A surface built from strands and loops asks a binder to solve two chemical problems at once: covering exposed nonpolar side chains, and finding partners for the polar groups that lose their water in the process. The site on the DUF4232 domain-containing protein from Gordonia amarae posed both problems to a helical minibinder of 72 residues.

The target sequence was: MTSTAPAVSQPSTTAVDTAAKDCVTADLQVSVTPDQGSAGHIGYLIGFTNTGQQSCSMFGYPGVSVVGGGNGTQIGQAADRHDWAHARVVVAPGATVTAGLLAVNIGDNGGPLADLCKVVDADGYRIYPPGNTAAAYVPQRNMKACSSDTHWLQVYPVTSRPLGH

The starting binder was: MSMRELLEELIKSGKLKKLAEKYGKPELFERLVNSEPNPWQVGIIVWDYQLYEKTGNKKYAEIIFEVIEELQ

In silico complex, binder last:
């Protein structure tokens, strides 16, 4: 007894890559955009947009520091991280994923940190996408930074949905 | 550990309750227990509690209370 079934073509799916390579800095456009404020802090979303032609993936935290002096010199402490639960995210070409960056709103005088923060002028962010040793630079006009050993920045893991949304 | 689990540990351990009592603000601890802070607010509370614990500086406690005052 034989059963003959017609050949059925595989359904066409919009498959997400199952083995996407790690995103590399050169294929990313990095942005920093204010999102929320609370209790003397400003929440920013660090955006990572895949400018390449293939999906890539990210896992973990970006490295975030502030630079100044017109020469890329790091000012103050790099962003802290906590042990937050996170997962690998896939970034399709043209898509953007984000990581939260929490900064004390230090103003001209240290804000909530007052004299714990020695405020200086800064040029922008130096951002390492997760797992990368090459940084992107994101310039910021009229930026202030805390030049002392006081911690004033915290970074969250990359997520597919923006933090808090 | 999730963001909620980190905050819940600070609540369950009594650490945030003792902080609120130390600074005469027990009503803020009650507000926190009855609220749902968003992830940014959870991050501020957890982070500044650790800085308070390390330094003893009341400015970090004041930030925590300000966040709690903003809760619904």
């Amino acid at each position: 007894m034989t059963s003959t079934a017609p050949a059925v073509s595989q359904p066409s799916t919009t498959a997400v890559d199952t083995a996407a390579k790690d995103c590399v800095t050169a294929d990313l456009q990095v942005s920093v955009t204010p999102d929320q404020g609370s209790a003397g802090h400003i929440g920013y979303l660090i955006g990572f947009t895949n400018t390449g032609q293939q999906s890539c993936s990210m896992f973990g935290y970006p490295g975030v520091s502030v630079v100044g002096g017109g020469n890329g010199t790091q000012i103050g402490q790099a962003a802290d991280r906590h042990d937050w639960a996170h997962a690998r995210v896939v970034v399709a070409p043209g898509a953007t994923v984000t990581a939260g960056l929490l900064a004390v709103n230090i103003g001209d005088n240290g804000g909530p940190l007052a004299d714990l923060c020695k405020v200086v002028d800064a040029d922008g962010y130096r951002i390492y996408p997760p797992g990368n040793t090459a940084a992107a630079y994101v310039p910021q006009r009229n930026m202030k930074a805390c030049s002392s050993d006081t911690h004033w920045l915290q970074v969250y893991p990359v997520t597919s949905r923006p933090l808090g949304h | 550990m999730s963001m909620r689990e980190l905050l819940e540990e600070l609540i369950k351990s009594g650490k945030l309750k003792k902080l609120a009592e130390k600074y005469g603000k027990p009503e803020l601890f009650e507000r926190l227990v009855n609220s749902e802070p968003n992830p940014w607010q959870v991050g501020i509370i957890v982070w500044d509690y650790q800085l308070y614990e390390k330094t003893g500086n009341k400015k970090y406690a004041e930030i925590i209370f300000e966040v709690i005052e903003e809760l619904q």

All structures and binding effects described here came from computation, not measurement. Each design was made from the running best, initially the starting binder. Target residues are identified as such, and all others belong to the binder.

The D48E variant was predicted to be a weaker binder than the running best. In helix 4, aspartate and glutamate alike only grazed target H41. Elsewhere, W47 lost its hydrogen bond to target D80, and Y60 left target L113. The longer acid may have disturbed its neighbours while gaining nothing itself.

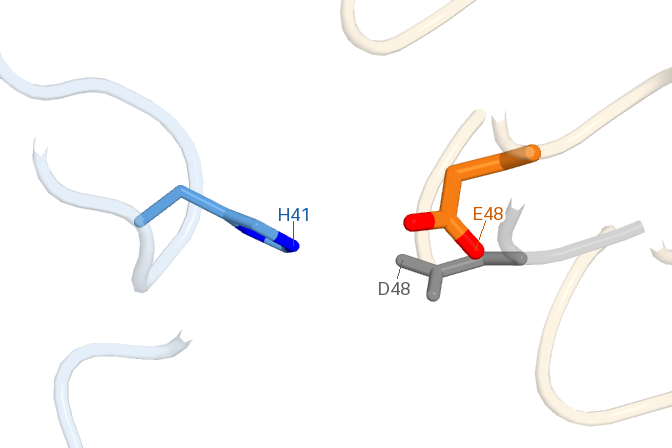
D48E beside target H41, with the old side chain gray, the new one orange and target residues blue. Throughout, dashed lines are the polar contacts of just the one model drawn; some don't hold up in repeat predictions, and the text doesn't count them.

The M3I variant's computed affinity was about the same as that of the running best, so methionine stayed. This helix 1 residue had rested against target W84, Y156 and L163, and the shorter, branched isoleucine missed the leucine. Meanwhile K59 gained a salt bridge to target D115, perhaps offsetting the loss.

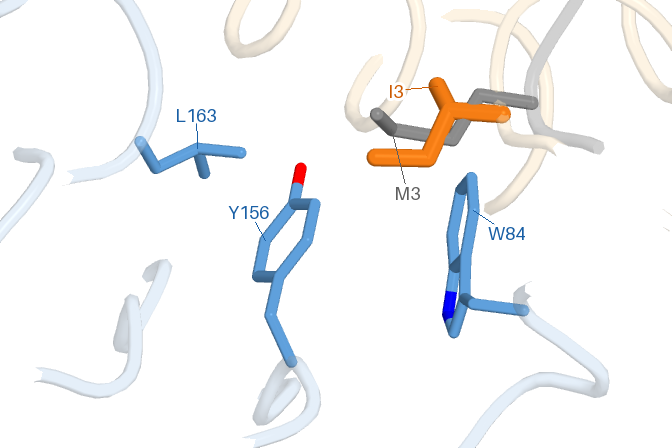
M3I with target W84, Y156 and L163.

The predicted affinity conferred by S2I+I44L+I63V trailed that of the running best by a wide margin. I2 met target A85 and L44 kept the isoleucine's partners, but the smaller V63 in helix 5 no longer reached target H41 and P112. W47 also exchanged target H41, D80 and L102 for target H82. Its rearrangement may have been costly, though no single mutation could be blamed.

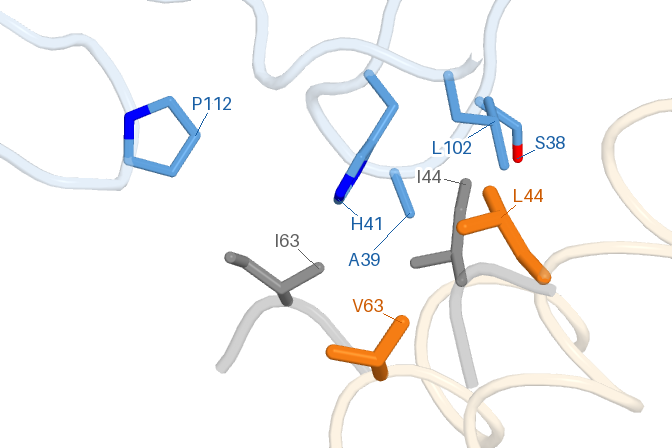
I44L and I63V among target S38, A39, H41, L102 and P112.

The D48S+Y60S+V67D design was modelled as a weaker binder than the running best. Position 48 stayed marginal, while S60 gave up the tyrosine's contacts with target L113 and L116, and D67 lost the valine's contact with target A39. Making helix 5 more polar probably removed useful packing, which new contacts from M3 and R4 did not repay.

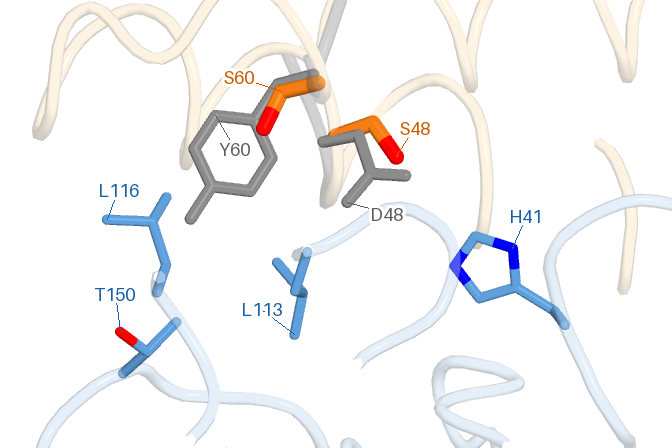
Y60S and D48S with target H41, L113, L116 and T150.

The I44Y variant's expected affinity, compared with that of the running best, was far lower. I44 in helix 4 had fitted between target S38, H41 and L102, and with tyrosine there, no reliable bound arrangement emerged. The space plausibly suited an aliphatic side chain but could not take a large ring.

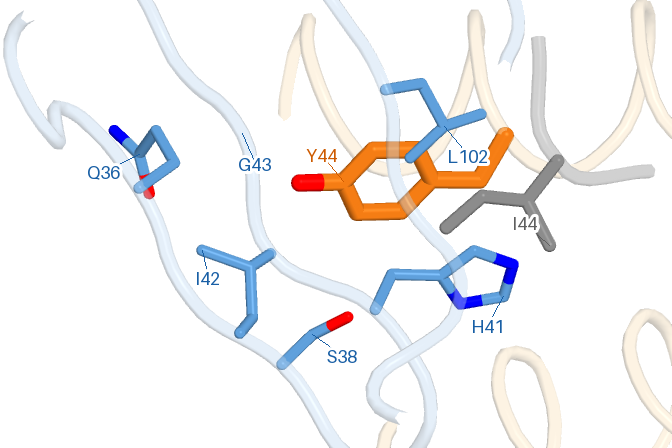
I44Y near target S38, H41 and L102.

The computed affinity conferred by N38H+P39F+Q41T fell below that of the running best. F39 in helix 4 kept the proline's partners, target L163 and G164, and added target W84 and Y156. However, positions 38 and 41 lost their faint contacts, W40 left target L45, and W47 lost its hydrogen bond to target D80. Any benefit from the new ring may have been masked by those changes.

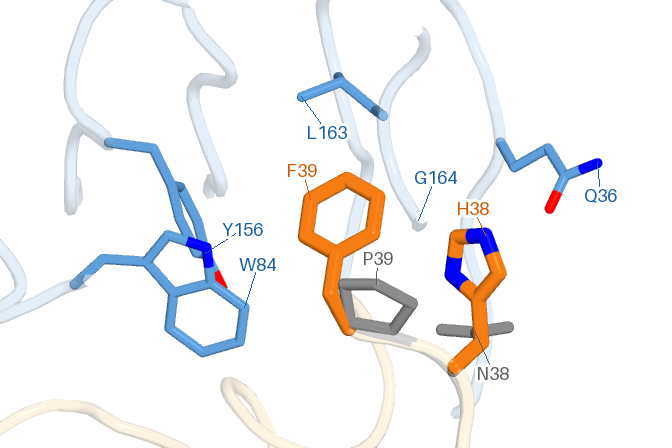
P39F and N38H with target Q36, W84, Y156, L163 and G164.

The W47Y+L51A+E66D variant was predicted to be a much weaker binder than the running best, and it could not be placed with confidence. W47 in helix 4 had covered target H41, L102, W152, L153 and Q154, whereas L51 only brushed target H151 and E66 lay against target A39. Losing the broad indole ring was the likeliest cause, although it was not tested alone.

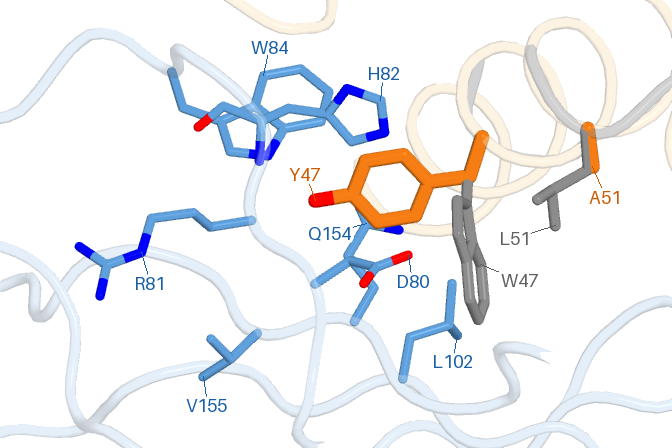
W47Y and L51A laid onto the earlier pose, near target D80, H82, L102 and Q154.

For D48E+E66V+E70D, modelled affinity was far lower than that of the running best, and the binding geometry was uncertain. E70, in the terminal loop, had hydrogen-bonded to target S38 and the backbone of target A39, which E66 also touched. Shorter side chains might have fitted this edge poorly, but D48E had already been unfavorable alone.

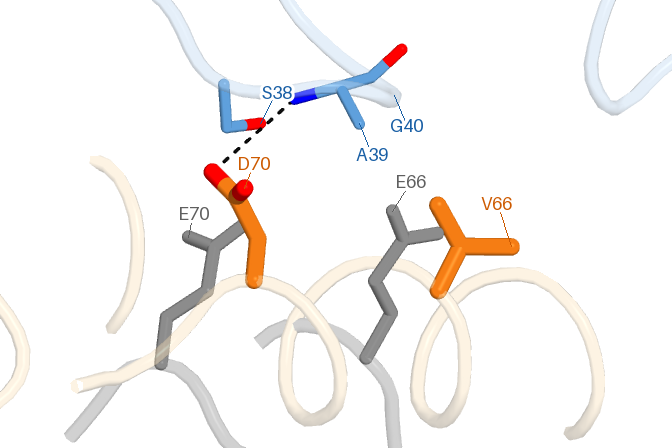
E70D and E66V beside target S38, A39 and G40.

The predicted affinity conferred by S2T+P39E+Q50D exceeded that of the running best, and all three mutations were carried forward. E39 still lay against target L163 and G164, and added a hydrogen bond to that glycine's backbone, which a proline side chain cannot make. W47 gained a hydrogen bond to target Q154. T2 remained peripheral, and D50 surrendered the glutamine's bond to target H82. The new polar contacts may have outweighed that loss, but credit belonged to the set.

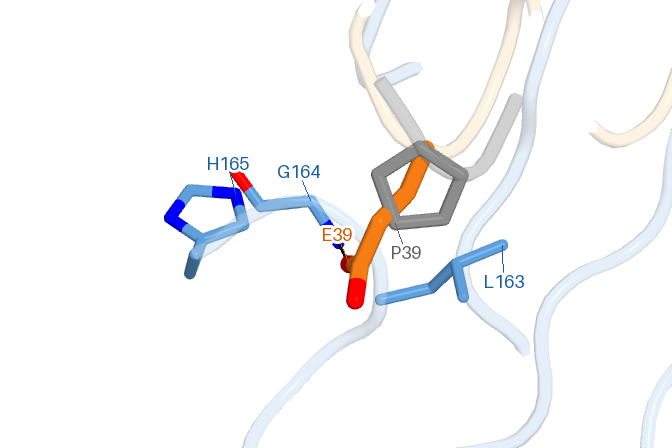
P39E with target L163, G164 and H165.

The I44L+V46A+W47T design was computed to be a much weaker binder than the new running best. L44 kept the old partners, but A46 lost target H82, and T47 touched only that histidine in place of the tryptophan's broad patch and hydrogen bonds. The binder shifted on the surface, suggesting that the large side chains of helix 4 had helped to seat it.

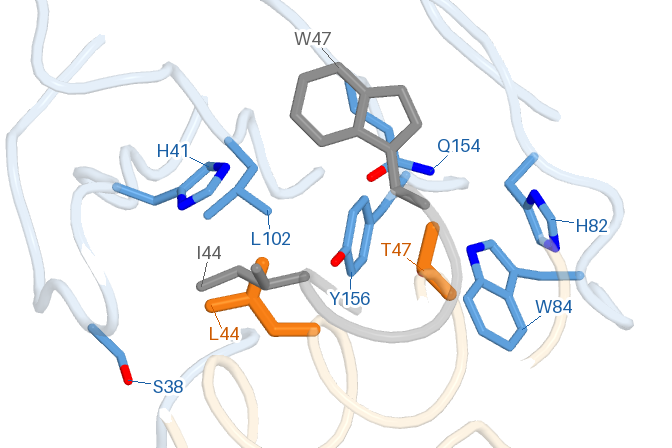
W47T and I44L among target S38, H41, H82, L102 and Q154.

The W40Q variant's predicted affinity was far lower than that of the running best, with no dependable placement on the target. W40 in helix 4 had spread across target Q36, G43, Y44, L45, G100, L101, L102 and L163 while hydrogen-bonding to target D35. Glycines leave room for a flat ring to lie close to a strand's backbone. Glutamine can donate a hydrogen bond, but presumably could not fill that hollow.

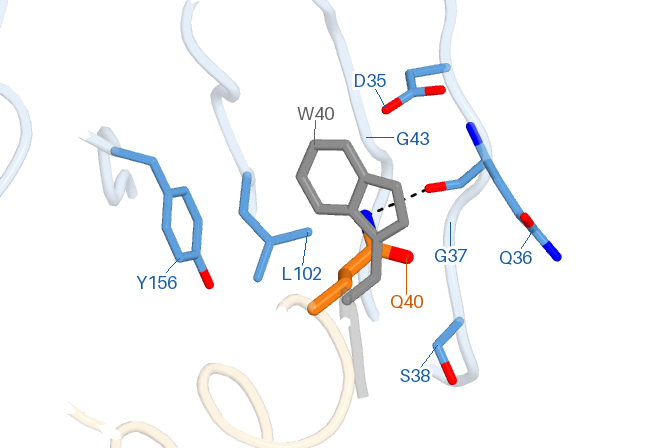
W40Q near target D35, Q36, G43, L102 and Y156.

The expected affinity conferred by W40S lagged far behind that of the running best. Again no trustworthy complex emerged. Serine offers almost none of the indole's surface, and this second isolated substitution supported reading W40 as an anchor on the target's strands.

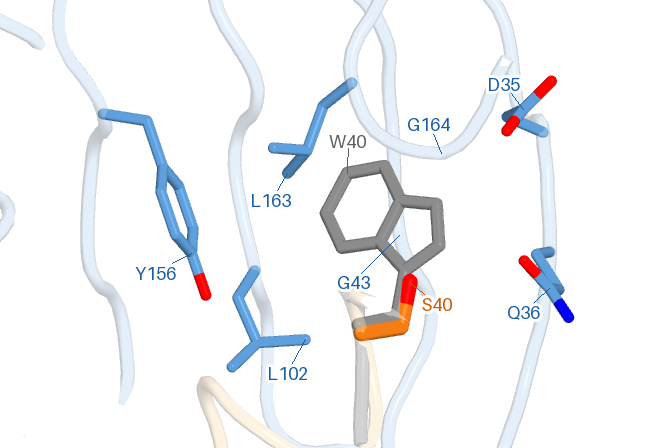
W40S laid onto the earlier pose, with target D35, Q36, G43, L102 and L163.

The M3A+W40F+G43N variant was predicted to be a weaker binder than the running best. F40 retained target Q36, G43 and L102, but lost target G100 and L101 and, lacking a ring nitrogen, the bond to target D35. A3 reached only target W84, while the binder's N43 gained a hydrogen bond to target Y156. Phenylalanine appeared to be a partial substitute for tryptophan, though the other mutations blurred the comparison.

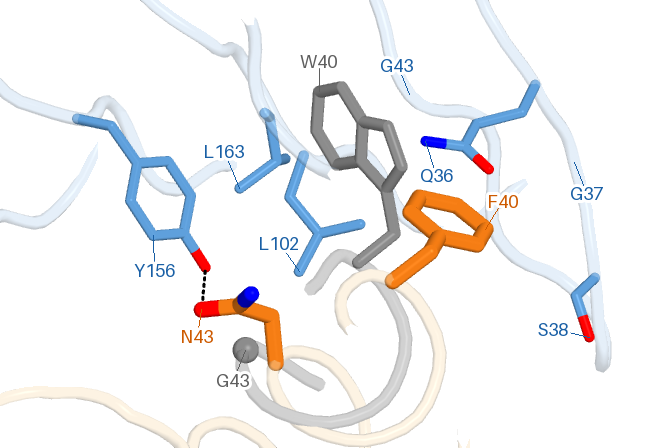
Binder mutations W40F and G43N with target Q36, G43, L102 and Y156.

With W40V+I44A+E66N, computed affinity was much lower than that of the running best. V40 reached only target G37, A44 kept only target H41, and N66 scarcely met target A39. Shrinking residues a helical turn apart took both off target L102, probably hollowing out the centre of the interface.

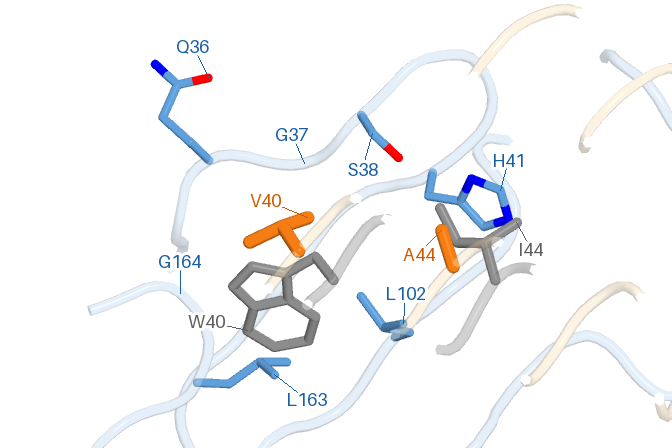
W40V and I44A near target G37, S38, H41 and L102.

The modelled affinity conferred by M3V+Y60I+E70T trailed that of the running best. V3 traded target Y156 and L163 for target H82 and a backbone hydrogen bond with target D83. Neither I60 nor T70 held a lasting contact, so the bonds to target S38 and A39 disappeared, as did E39's bond to target G164. The losses were too scattered to assign to one mutation.

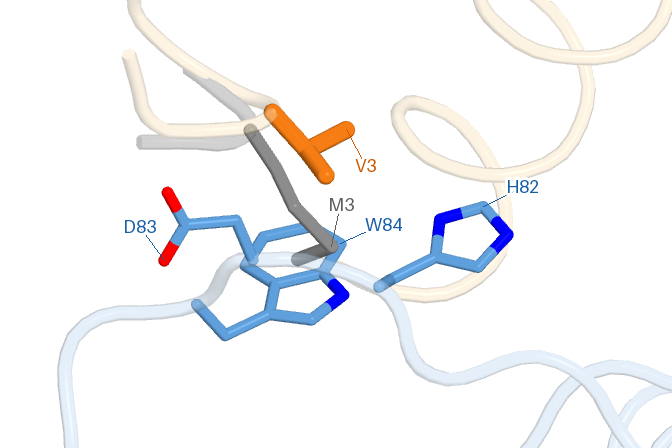
M3V with target H82, D83 and W84, the old binder laid onto the new pose.

The E39M variant was predicted to be a stronger binder than the running best, and took its place. Methionine gave up the hydrogen bond to target G164 but nestled against target W84, Y156 and L163, with its backbone bonding to that tyrosine. The amino terminus also rearranged, replacing M1's backbone bond to target A85 with one from M3 to target D83. A flexible nonpolar chain seemed to suit this aromatic patch. Phenylalanine had reached the same residues in a design that fared worse, but it was more rigid and came with other mutations.

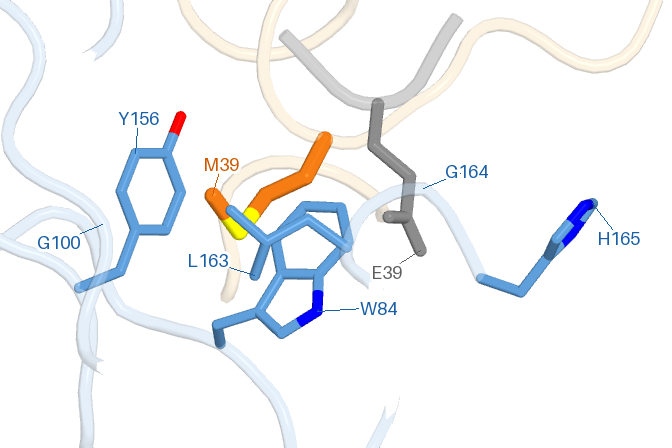
E39M among target W84, Y156, L163 and G164.

The N38S+W40H+W47H variant's expected affinity was far lower than that of the running best, and its position on the target was unresolved. N38, in a loop, had been marginal, whereas both tryptophans had made broad contact around target L102. Histidine is aromatic too, but was probably too small and polar to stand in for them.

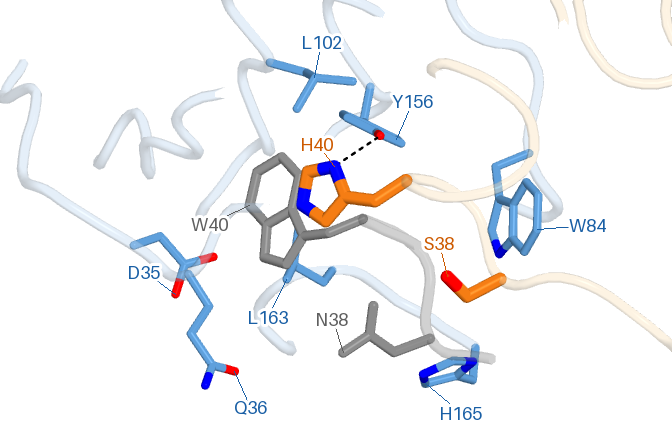
W40H and N38S near target D35, Q36, L102, Y156 and L163.

The predicted affinity conferred by L6V+G43R+K59R fell far short of that of the running best. V6 only skimmed target W84. R59 in helix 5 kept the salt bridge to target D115 but lost the bond to the backbone of target P112. R43 leaned on target Y156, while T2 left target D83 and W84. Replacing a glycine that faced the target with bulky, charged arginine may have crowded the interface, though the contacts alone did not explain so large a drop.

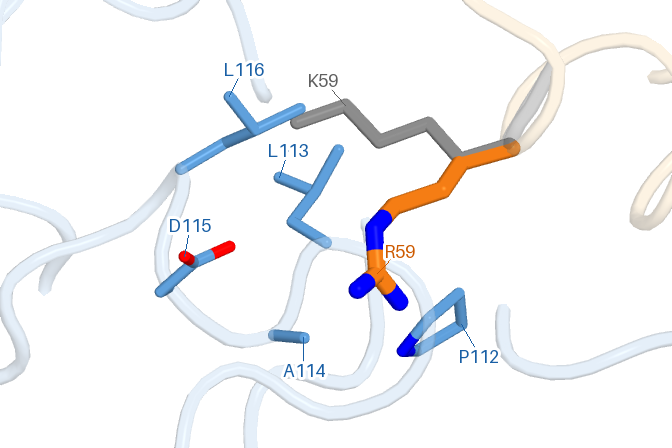
K59R with target P112, L113 and D115, the old binder laid onto the new pose.

The T2M+K59R+E70P variant's computed affinity was higher than that of the running best, and its mutations were kept. R59 preserved both of the lysine's interactions, with target D115 and the backbone of target P112, and also packed against that proline. M2 retained target D83 and W84, while P70 gave up the bond to target S38. W47 gained target L113 but left target H82, L102 and W152. Arginine's extra packing may have helped, but K59R had also appeared in a poor design and was never tested alone.

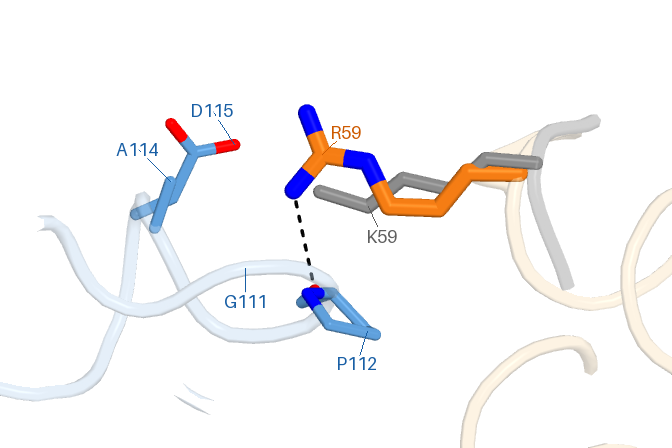
K59R beside target G111, P112, A114 and D115.

That design was the best overall, differing from the start by S2M+P39M+Q50D+K59R+E70P. It was predicted to bind far better than the starting binder, with a confidently modelled interface.

Its sequence was: MMMRELLEELIKSGKLKKLAEKYGKPELFERLVNSEPNMWQVGIIVWDYDLYEKTGNKRYAEIIFEVIEPLQ

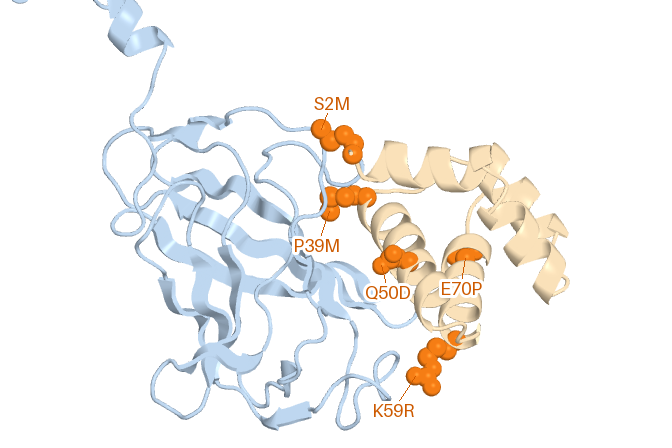
The final complex, with the target pale blue, the binder pale orange and side chains that differ from the start as orange spheres.

The predictions favored a binder anchored through helix 4. The clearest preference was for tryptophan at 40, lying over target G43, G100 and L102 and hydrogen-bonding to target D35. They also favored tryptophan at 47, although its replacements always came with other mutations, and isoleucine at 44 against target H41 and L102. Flexible, nonpolar methionine at 39 suited the patch formed by target W84, Y156 and L163.

Around that core, the favored design covered target W84 with its amino terminus, where isoleucine had done about as well as methionine at 3. It offered target D115 a long positive side chain at 59, and kept Y60 and I63 against target P112. The hydrogen bonds from positions 50 and 70 could be spared in suitable combinations. The predictions argued against smaller or more polar replacements for either tryptophan, tyrosine at 44 and glutamate at 48, and, less certainly, against enlarging the binder's G43 or trimming the nonpolar face of helix 5.